# Mutations in a minibinder against cytoplasmic glycerophosphodiester phosphodiesterase

The starting design was a 77-residue minibinder that laid its strands and connecting loops against cytoplasmic glycerophosphodiester phosphodiesterase.

Target sequence: MTETIIFAHRGLPVKFAENSLEGFRYAATHGAEGVEFDVHLTKDKVPVVMHDEEIDRTTDGSGYIKDYTLSEIRKFHLKNGEPVPMLRELFEILQDKDLYINLEFKTNKVHDKGIETIVLALAKEYHFVHPIIFSSFNYQTLKNCQRVDPHQQYCFLTKVPIFFHKGLLEKIILLRFIHIGICQVKLLSAFGLWIILN

Starting binder sequence: GLTIIRDYDPDTKTLNATVSDDDGNSNTLPIENVEDPEDLAVTAEEVDGRFLVTLKDVEGLTFTIPMQKQKSPDDHN

Here is the predicted structure of the unmutated complex.
């Protein structure tokens, strides 16, 4: 029977600043089954954690992540006062934790050149109890990832309706026995949840 | 059986894979950012009342999507 895993979307943004180290640390220490987050590259090619290509919605700054160096972007603050997190900082929190990790490449609008190689190499510096799930809505990104490392777990994300038994959250729990070799995500944004159907 | 129709838009680099059955059900899976559509095979089978769509590229990358069926809009003419 295939188990359905519920991921804390962007580190529990209902309670904490979205994509903040505070939110991820809380999720990792308070029984979340998994966490989900989004990655981009700075101008100087450092992976950072943020959903949007622009910093305007979630920080006190404006403009595109790709146009700032790490040192520049770290001067802007999330709603909780933290700087924009480096992926390395998040991996330090998540390593050796008994939780699933869904790392999303956000490459449909801005194609951060080299992000696949850089992120995959960085992930190898850390030990994860469960292998990271590397996901994207961008097919070419997943193909690039496979060329770099064919032995990682890759998930193709889509908005097309997939099979749910019935209804909403209760039926997502009921669908624990659905086996899917590819992750499809049904966003439950009101609850800050990602559902990966494995 | 099932019919698969592929439609690639080179401007958006989107490969649309439409799966249809003999009972008037169909659905379309959009695959975005496909640089080389000829390298991507799309197959489908029916499993438990859904279209189980398999994407497989020439280098072995494989994805399986349990796409819901939808009743095709009737053409009344």
């Amino acid at each position: 029977m295939t188990e359905t895993i519920i991921f804390a979307h962007r580190g529990l943004p209902v309670k904490f600043a979205e994509n903040s180290l505070e939110g991820f640390r809380y999720a990792a220490t308070h029984g979340a089954e998994g966490v989900e987050f989004d990655v981009h590259l700075t101008k100087d090619k450092v992976p950072v954690v943020m959903h949007d290509e622009e910093i305007d919605r979630t920080t006190d700054g404006s403009g595109y992540i790709k146009d700032y160096t790490l040192s520049e972007i770290r001067k802007f603050h999330l709603k909780n006062g933290e700087p924009v997190p480096m992926l390395r900082e998040l991996f330090e929190i998540l390593q050796d934790k008994d939780l699933y990790i869904n790392l999303e490449f956000k490459t449909n609008k801005v194609h951060d050149k080299g992000i696949e190689t850089i992120v995959l190499a960085l992930a190898k510096e850390y030990h994860f109890v469960h292998p990271i799930i590397f996901s994207s809505f961008n097919y070419q990104t997943l193909k690039n990832c496979q060329r770099v490392d064919p032995h990682q777990q890759y998930c193709f994300l889509t908005k097309v309706p997939i099979f749910f038994h019935k209804g909403l959250l209760e039926k997502i729990i009921l669908l624990r026995f659905i086996h899917i070799g590819i992750c499809q995500v049904k966003l439950l944004s009101a609850f800050g949840l990602w559902i990966i159907l494995n | 059986g099932l019919t698969i129709i592929r439609d690639y838009d080179p401007d958006t680099k989107t490969l649309n894979a439409t799966v249809s059955d003999d009972d008037g059900n169909s659905n379309t899976l959009p695959i975005e950012n496909v640089e080389d559509p000829e390298d991507l095979a799309v197959t489908a089978e029916e499993v438990d009342g859904r279209f189980l769509v398999t994407l497989k590229d020439v280098e072995g990358l494989t994805f399986t999507i349990p796409m819901q069926k939808q009743k095709s809009p009737d053409d009344h003419n």

Binder residues I31, L40, L55, L61 and F63 covered a largely hydrophobic target surface around Y139 and F156. The binder's backbone at E32, N33 and Q68 formed hydrogen bonds with the target's backbone at Y139, Q140 and P161, respectively, while its acidic D39 and E59 paired with target K143 and R147. Throughout, residues numbered up to 77 are the binder's, and those above 100 are the target's. All structures and changes in binding were computed, and none was confirmed by measurement.

## E to S at position 32

Against the target, E to S at position 32 made for a worse predicted binder. This strand glutamate had hydrogen-bonded to N108 and, through its backbone, to Y139. The variant could not be placed reliably, but serine may have been too short to reach N108.

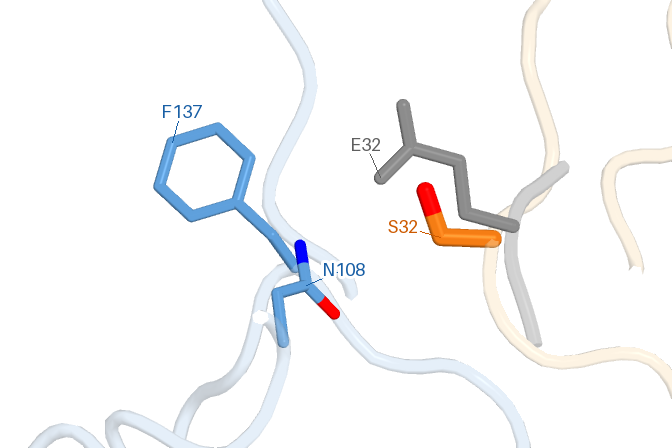
E to S at position 32, with the old side chain gray, the new one orange, and target N108 and F137 blue. Only one of the repeated predictions is pictured each time, with dashes for its possible hydrogen bonds; some don't hold up in repeat predictions, and the text doesn't count them.

## L to R at position 29

With L to R at position 29, predicted binding strength shrank sharply. The strand leucine had rested against T158 and V160. No dependable pose emerged, and a long, charged side chain probably suited that small, mostly nonpolar patch poorly.

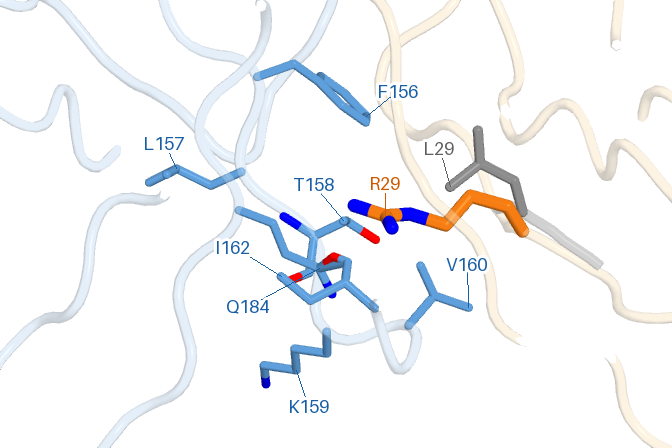
L to R at position 29, overlaid on the earlier pose near target F156, T158 and V160.

## E to K at position 35

The prediction for E to K at position 35 was much weaker binding. E35, in a loop, had touched Q140. The variant's placement was uncertain, and that contact alone did not explain so large a cost for reversing the charge.

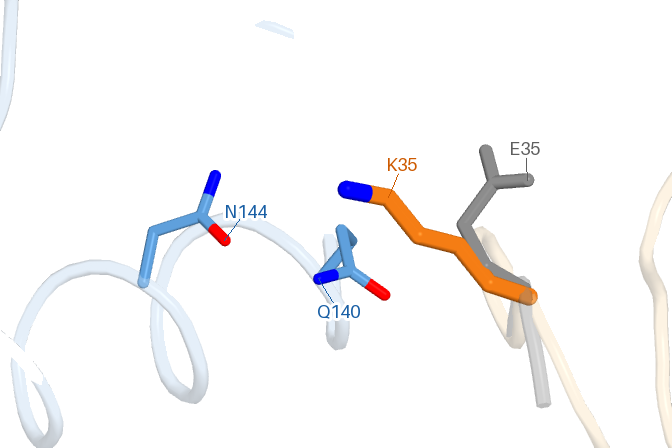
E to K at position 35, overlaid on the earlier pose near target Q140 and N144.

## R to L at position 50

R to L at position 50 made for a better predicted binder. From its strand, arginine had lain against F163; leucine kept that contact and also reached L168 on a target helix. An uncharged, hydrophobic side chain plausibly matched both neighbors better. The mutation was carried forward.

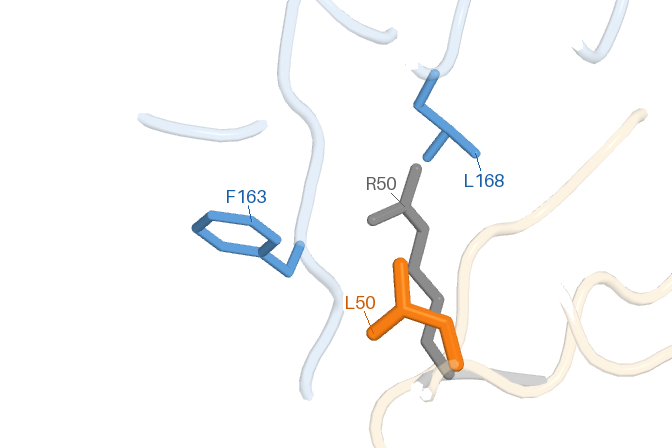
R to L at position 50 near target F163 and L168, with the old binder overlaid on the new pose.

## L to F at positions 29 and 52

For the variant with L to F at positions 29 and 52, modelled binding fell far below that of the best design so far. Both were strand residues, L29 meeting T158 and V160, and L52 meeting I172. The rings may have been too bulky, but the pose was unresolved and neither mutation was tested alone.

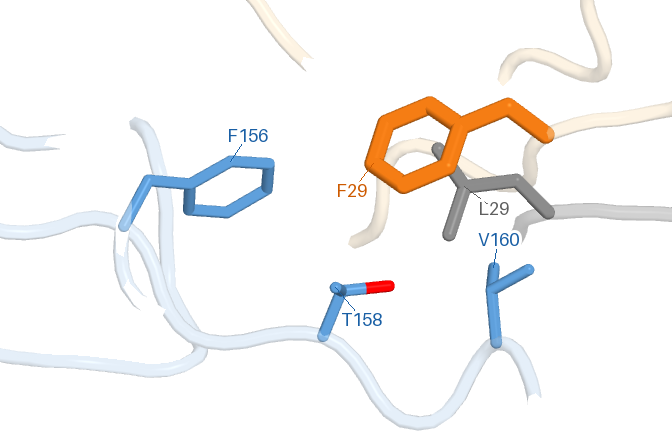
L to F at position 29, beside target F156, T158 and V160.

## N to L at position 27 and L to Y at position 61

N to L at position 27 with L to Y at position 61 was predicted to be far worse. N27 had only grazed V160 and P161, whereas L61, on another strand, had nestled against Y139, L142, K143 and Q146 of a target helix. Tyrosine might have crowded that site, although no reliable pose was available and the two effects were inseparable.

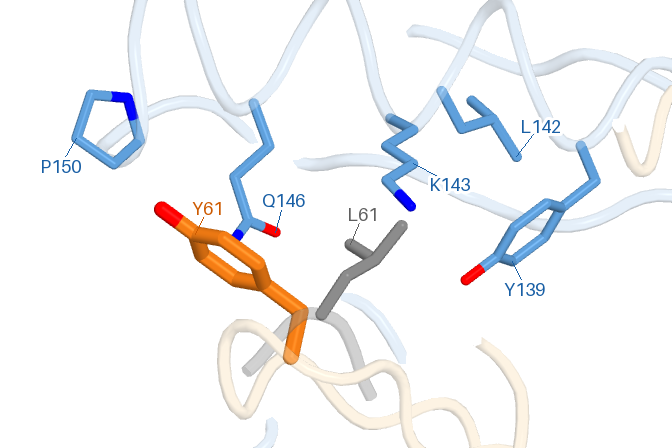
L to Y at position 61, overlaid on the earlier pose near target Y139, L142, K143 and Q146.

## E to V at position 32 and P to V at position 66

E to V at position 32 and P to V at position 66 made for a much poorer predicted binder. E32 had hydrogen-bonded to N108, while the strand residue P66 had paired with the backbone of F163 and contacted F164 and L168. No convincing complex was obtained. Losing the polar side chain, proline's rigidity or both could have been responsible.

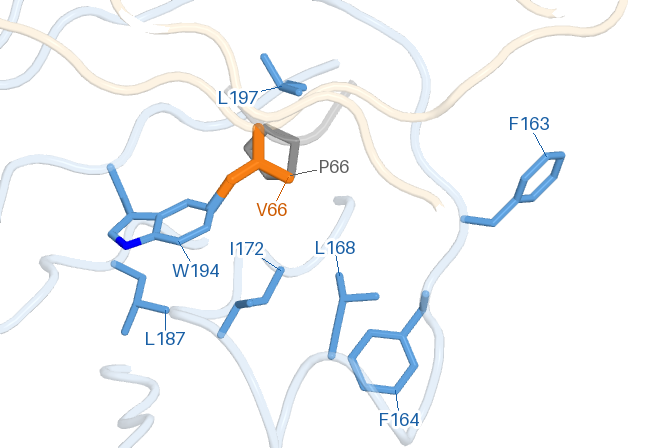
P to V at position 66, beside target F163, F164 and L168.

## L to K at position 40

With L to K at position 40, computed binding strength dropped steeply. Like leucine, lysine reached Y139 from this strand, but it brought a positive charge close to K143. Contacts of V34 with Y139 and L55 with F156 also disappeared, suggesting that repulsion disturbed the surrounding packing.

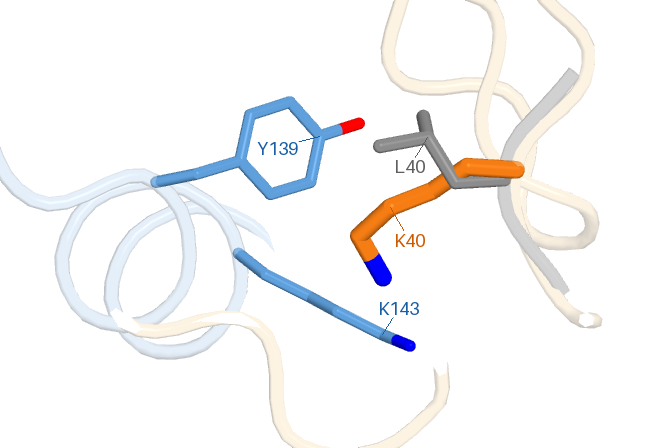
L to K at position 40, beside target Y139 and K143.

## D to V at position 48

The prediction for D to V at position 48 was a large loss of binding. The loop aspartate had formed a salt bridge with K171. The variant had no trustworthy pose, but valine's inability to pair with that charge offered a likely explanation.

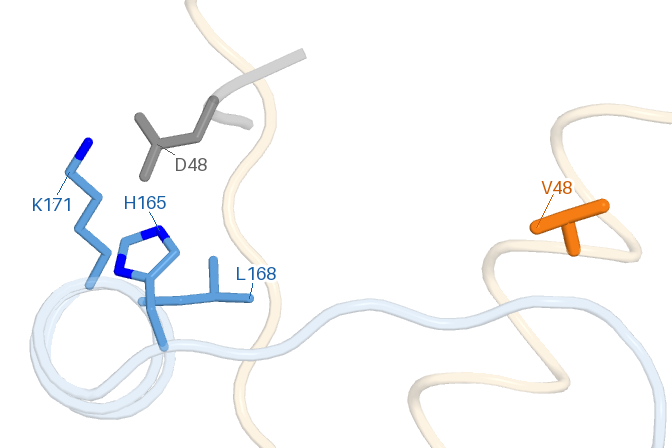
D to V at position 48, overlaid on the earlier pose near target H165, L168 and K171.

## N to G at position 33

Against the target, N to G at position 33 made for a stronger predicted binder. Glycine kept the backbone hydrogen bond to Q140 but gave up asparagine's contacts with N108 and N138. Elsewhere, D57 settled against Y139 and K143, while V34, D48 and I65 lost some packing. These exchanges did not clearly explain the gain; glycine's flexibility may have eased the loop. The mutation was kept alongside L50.

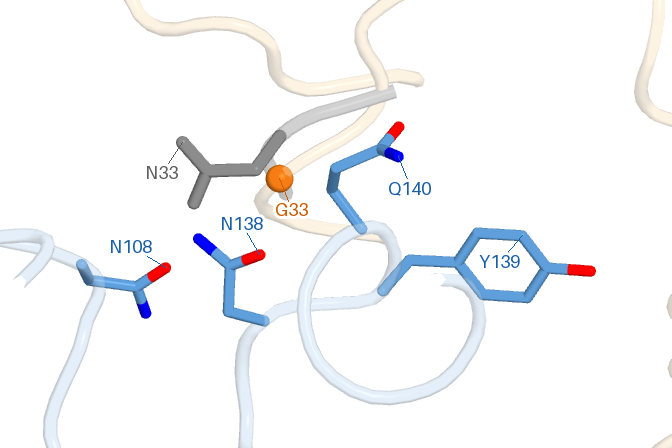
N to G at position 33, beside target N108, N138, Y139 and Q140.

## P to F at position 30 and E to F at position 32

With P to F at position 30 and E to F at position 32, expected binding strength shrank greatly. Position 30, formerly at the fringe of the interface, gained a backbone hydrogen bond to T158. F32 lay against N108 and N138 but lacked glutamate's hydrogen bond to N108. L29 parted from V160, D48 from H165 and L50 from F163, so the paired rings may have shifted the binder.

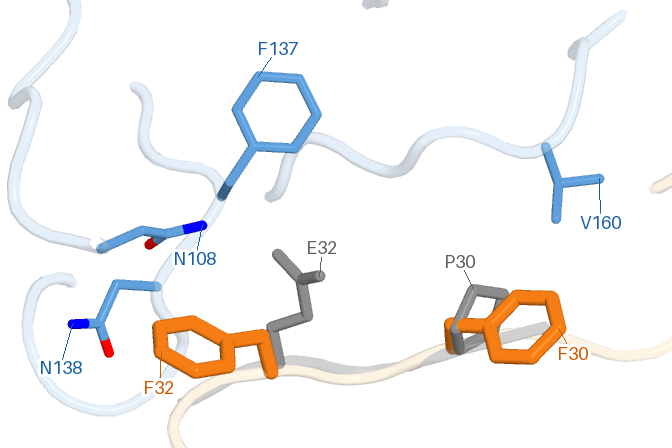
P to F at position 30 and E to F at position 32, beside target N108, N138 and V160.

## D to L at position 57

D to L at position 57 was computed to be far worse. Leucine still touched Y139 and K143 from this strand but lost aspartate's salt bridge to K143. Although D39 took up that pairing, L61 withdrew from Y139 and L142, and L29 from V160. An acid here apparently helped seat the binder on the helix.

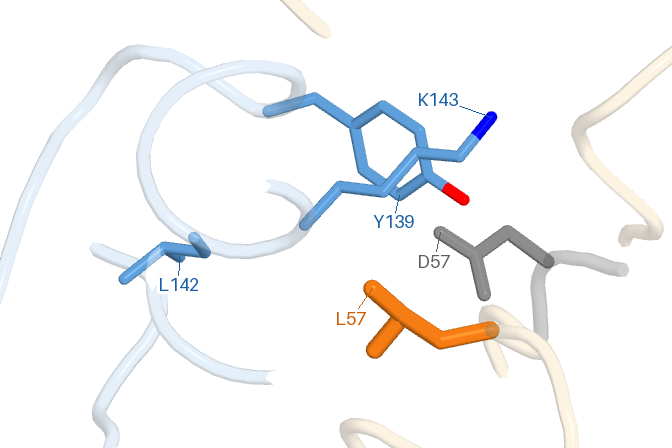
D to L at position 57 near target Y139, L142 and K143, with the old binder overlaid on the new pose.

## L to Y at position 55

L to Y at position 55 made for a much weaker predicted binder. The strand leucine had met F156, whereas tyrosine found no lasting target contact. I31 also lost Y139 and L50 lost F163, as though the larger side chain could not fit without displacing others.

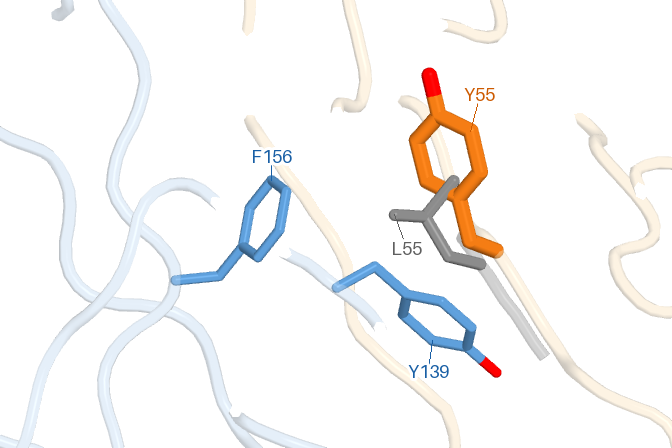
L to Y at position 55, beside target Y139 and F156.

## V to D at position 58 and T to V at position 64

With V to D at position 58 and T to V at position 64, predicted binding strength grew. Loop position 58, previously without a consistent partner, formed a salt bridge with K143. Strand position 64 exchanged contact with I178 for I172, and E59 gained packing against R147. Either the charge pairing or the more hydrophobic contact could have helped. Both mutations joined the best design so far.

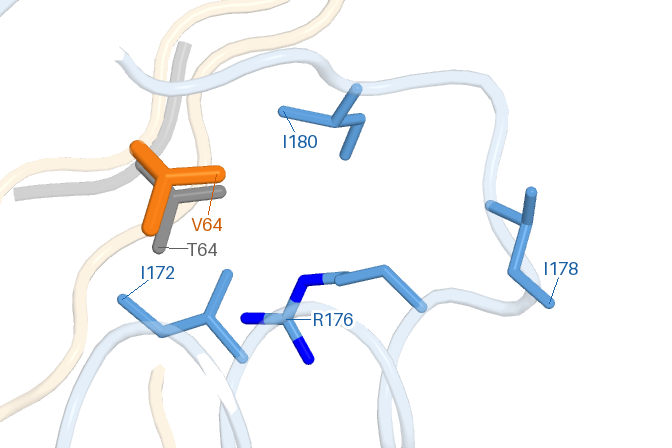
T to V at position 64, beside target I172, R176 and I178.

## I to E at position 31 and Q to I at position 68

The prediction for I to E at position 31 with Q to I at position 68 was far weaker binding. I31 had sat against Y139 and F156, and Q68 along P161, I162 and F163. Burying a charge among aromatic rings was a plausible cause, but the pose was uncertain and neither mutation was isolated.

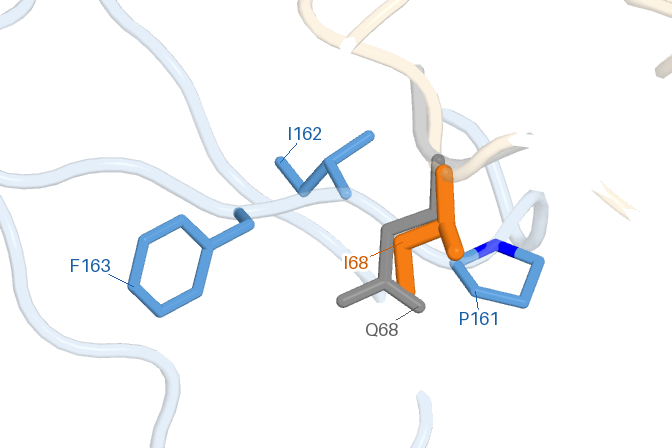
Q to I at position 68, overlaid on the earlier pose near target P161, I162 and F163.

## V to Y at position 34

V to Y at position 34 made for a worse modelled binder. The loop valine had only brushed Y139, while tyrosine made fuller contact. However, D57 lost its hydrogen bond to Y139, which may have outweighed the added packing.

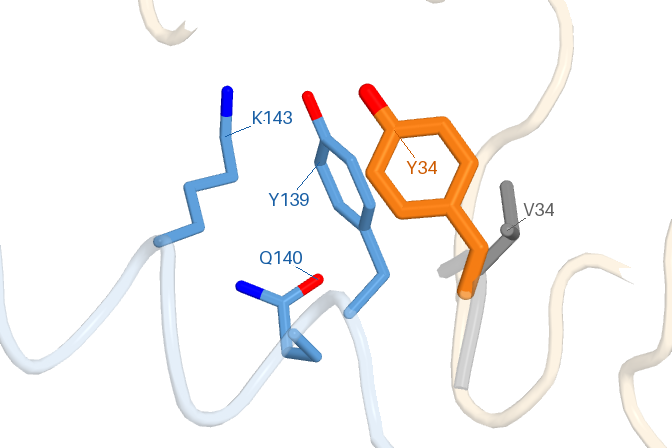
V to Y at position 34, beside target Y139, Q140 and K143.

## Q to F at position 68

With Q to F at position 68, predicted binding strength persisted at about the same level. Phenylalanine preserved this loop's backbone hydrogen bond to P161 and its contacts with P161, I162 and F163. The ring seemed to add little and was not retained.

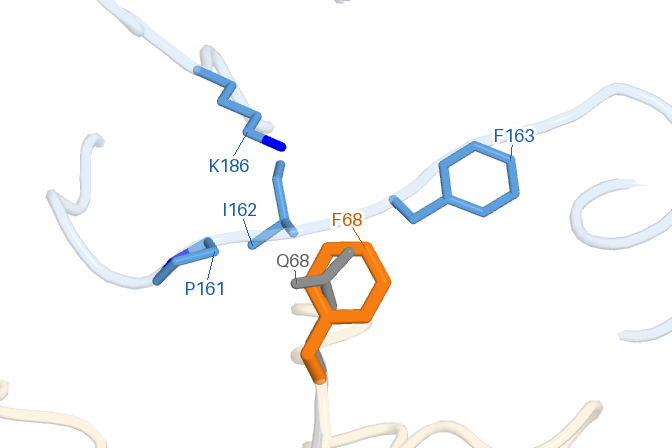
Q to F at position 68, beside target P161, I162 and F163.

## Q to A at position 68

Q to A at position 68 was predicted to make little difference. Alanine no longer packed against P161 or I162, yet kept the backbone bond and the F163 contact. This suggested that the backbone mattered more here than side-chain size. Glutamine remained in place.

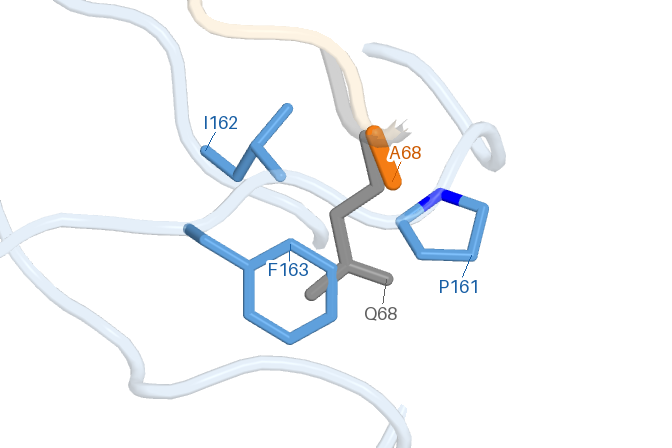
Q to A at position 68, beside target P161, I162 and F163.

## The resulting design and the target's preferences

The best design overall combined R to L at position 50, N to G at position 33, V to D at position 58 and T to V at position 64. It had a confidently modelled interface and was predicted to bind far better than the start.

Final binder sequence: GLTIIRDYDPDTKTLNATVSDDDGNSNTLPIEGVEDPEDLAVTAEEVDGLFLVTLKDDEGLTFVIPMQKQKSPDDHN

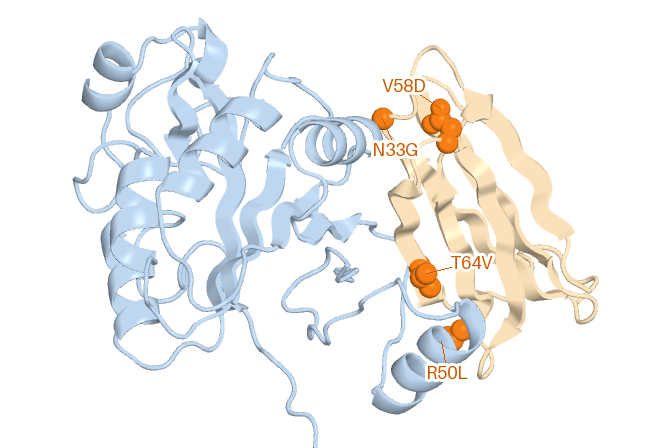
The whole final complex, with the target pale blue, the binder pale orange and side chains that differ from the start as orange spheres.

The predictions favored medium-sized aliphatic side chains over the target's hydrophobic patches: L29 against T158 and V160, L40 against Y139, L55 against F156, and L50 against F163 and L168. I31, L61 and F63 completed the packing around Y139, and L52 and V64 met I172, though their individual contributions were not isolated.

They also favored acids facing the target's lysines, with D48 at K171 and D57, possibly aided by D58, at K143. Glutamate was preferred at positions 32 and 35, near N108 and Q140. Backbone hydrogen bonds at positions 32, 33, 66 and 68 held the chains together, with glycine preferred at 33 and both small and large side chains tolerated at 68.

The predictions disfavored positive charge at positions 29, 35 and 40, hydrophobic replacements for D48 or D57, and tyrosine at 34 or 55. Paired mutations that introduced aromatic rings also fared poorly, suggesting that this target rewarded a close match in size and charge more than added bulk.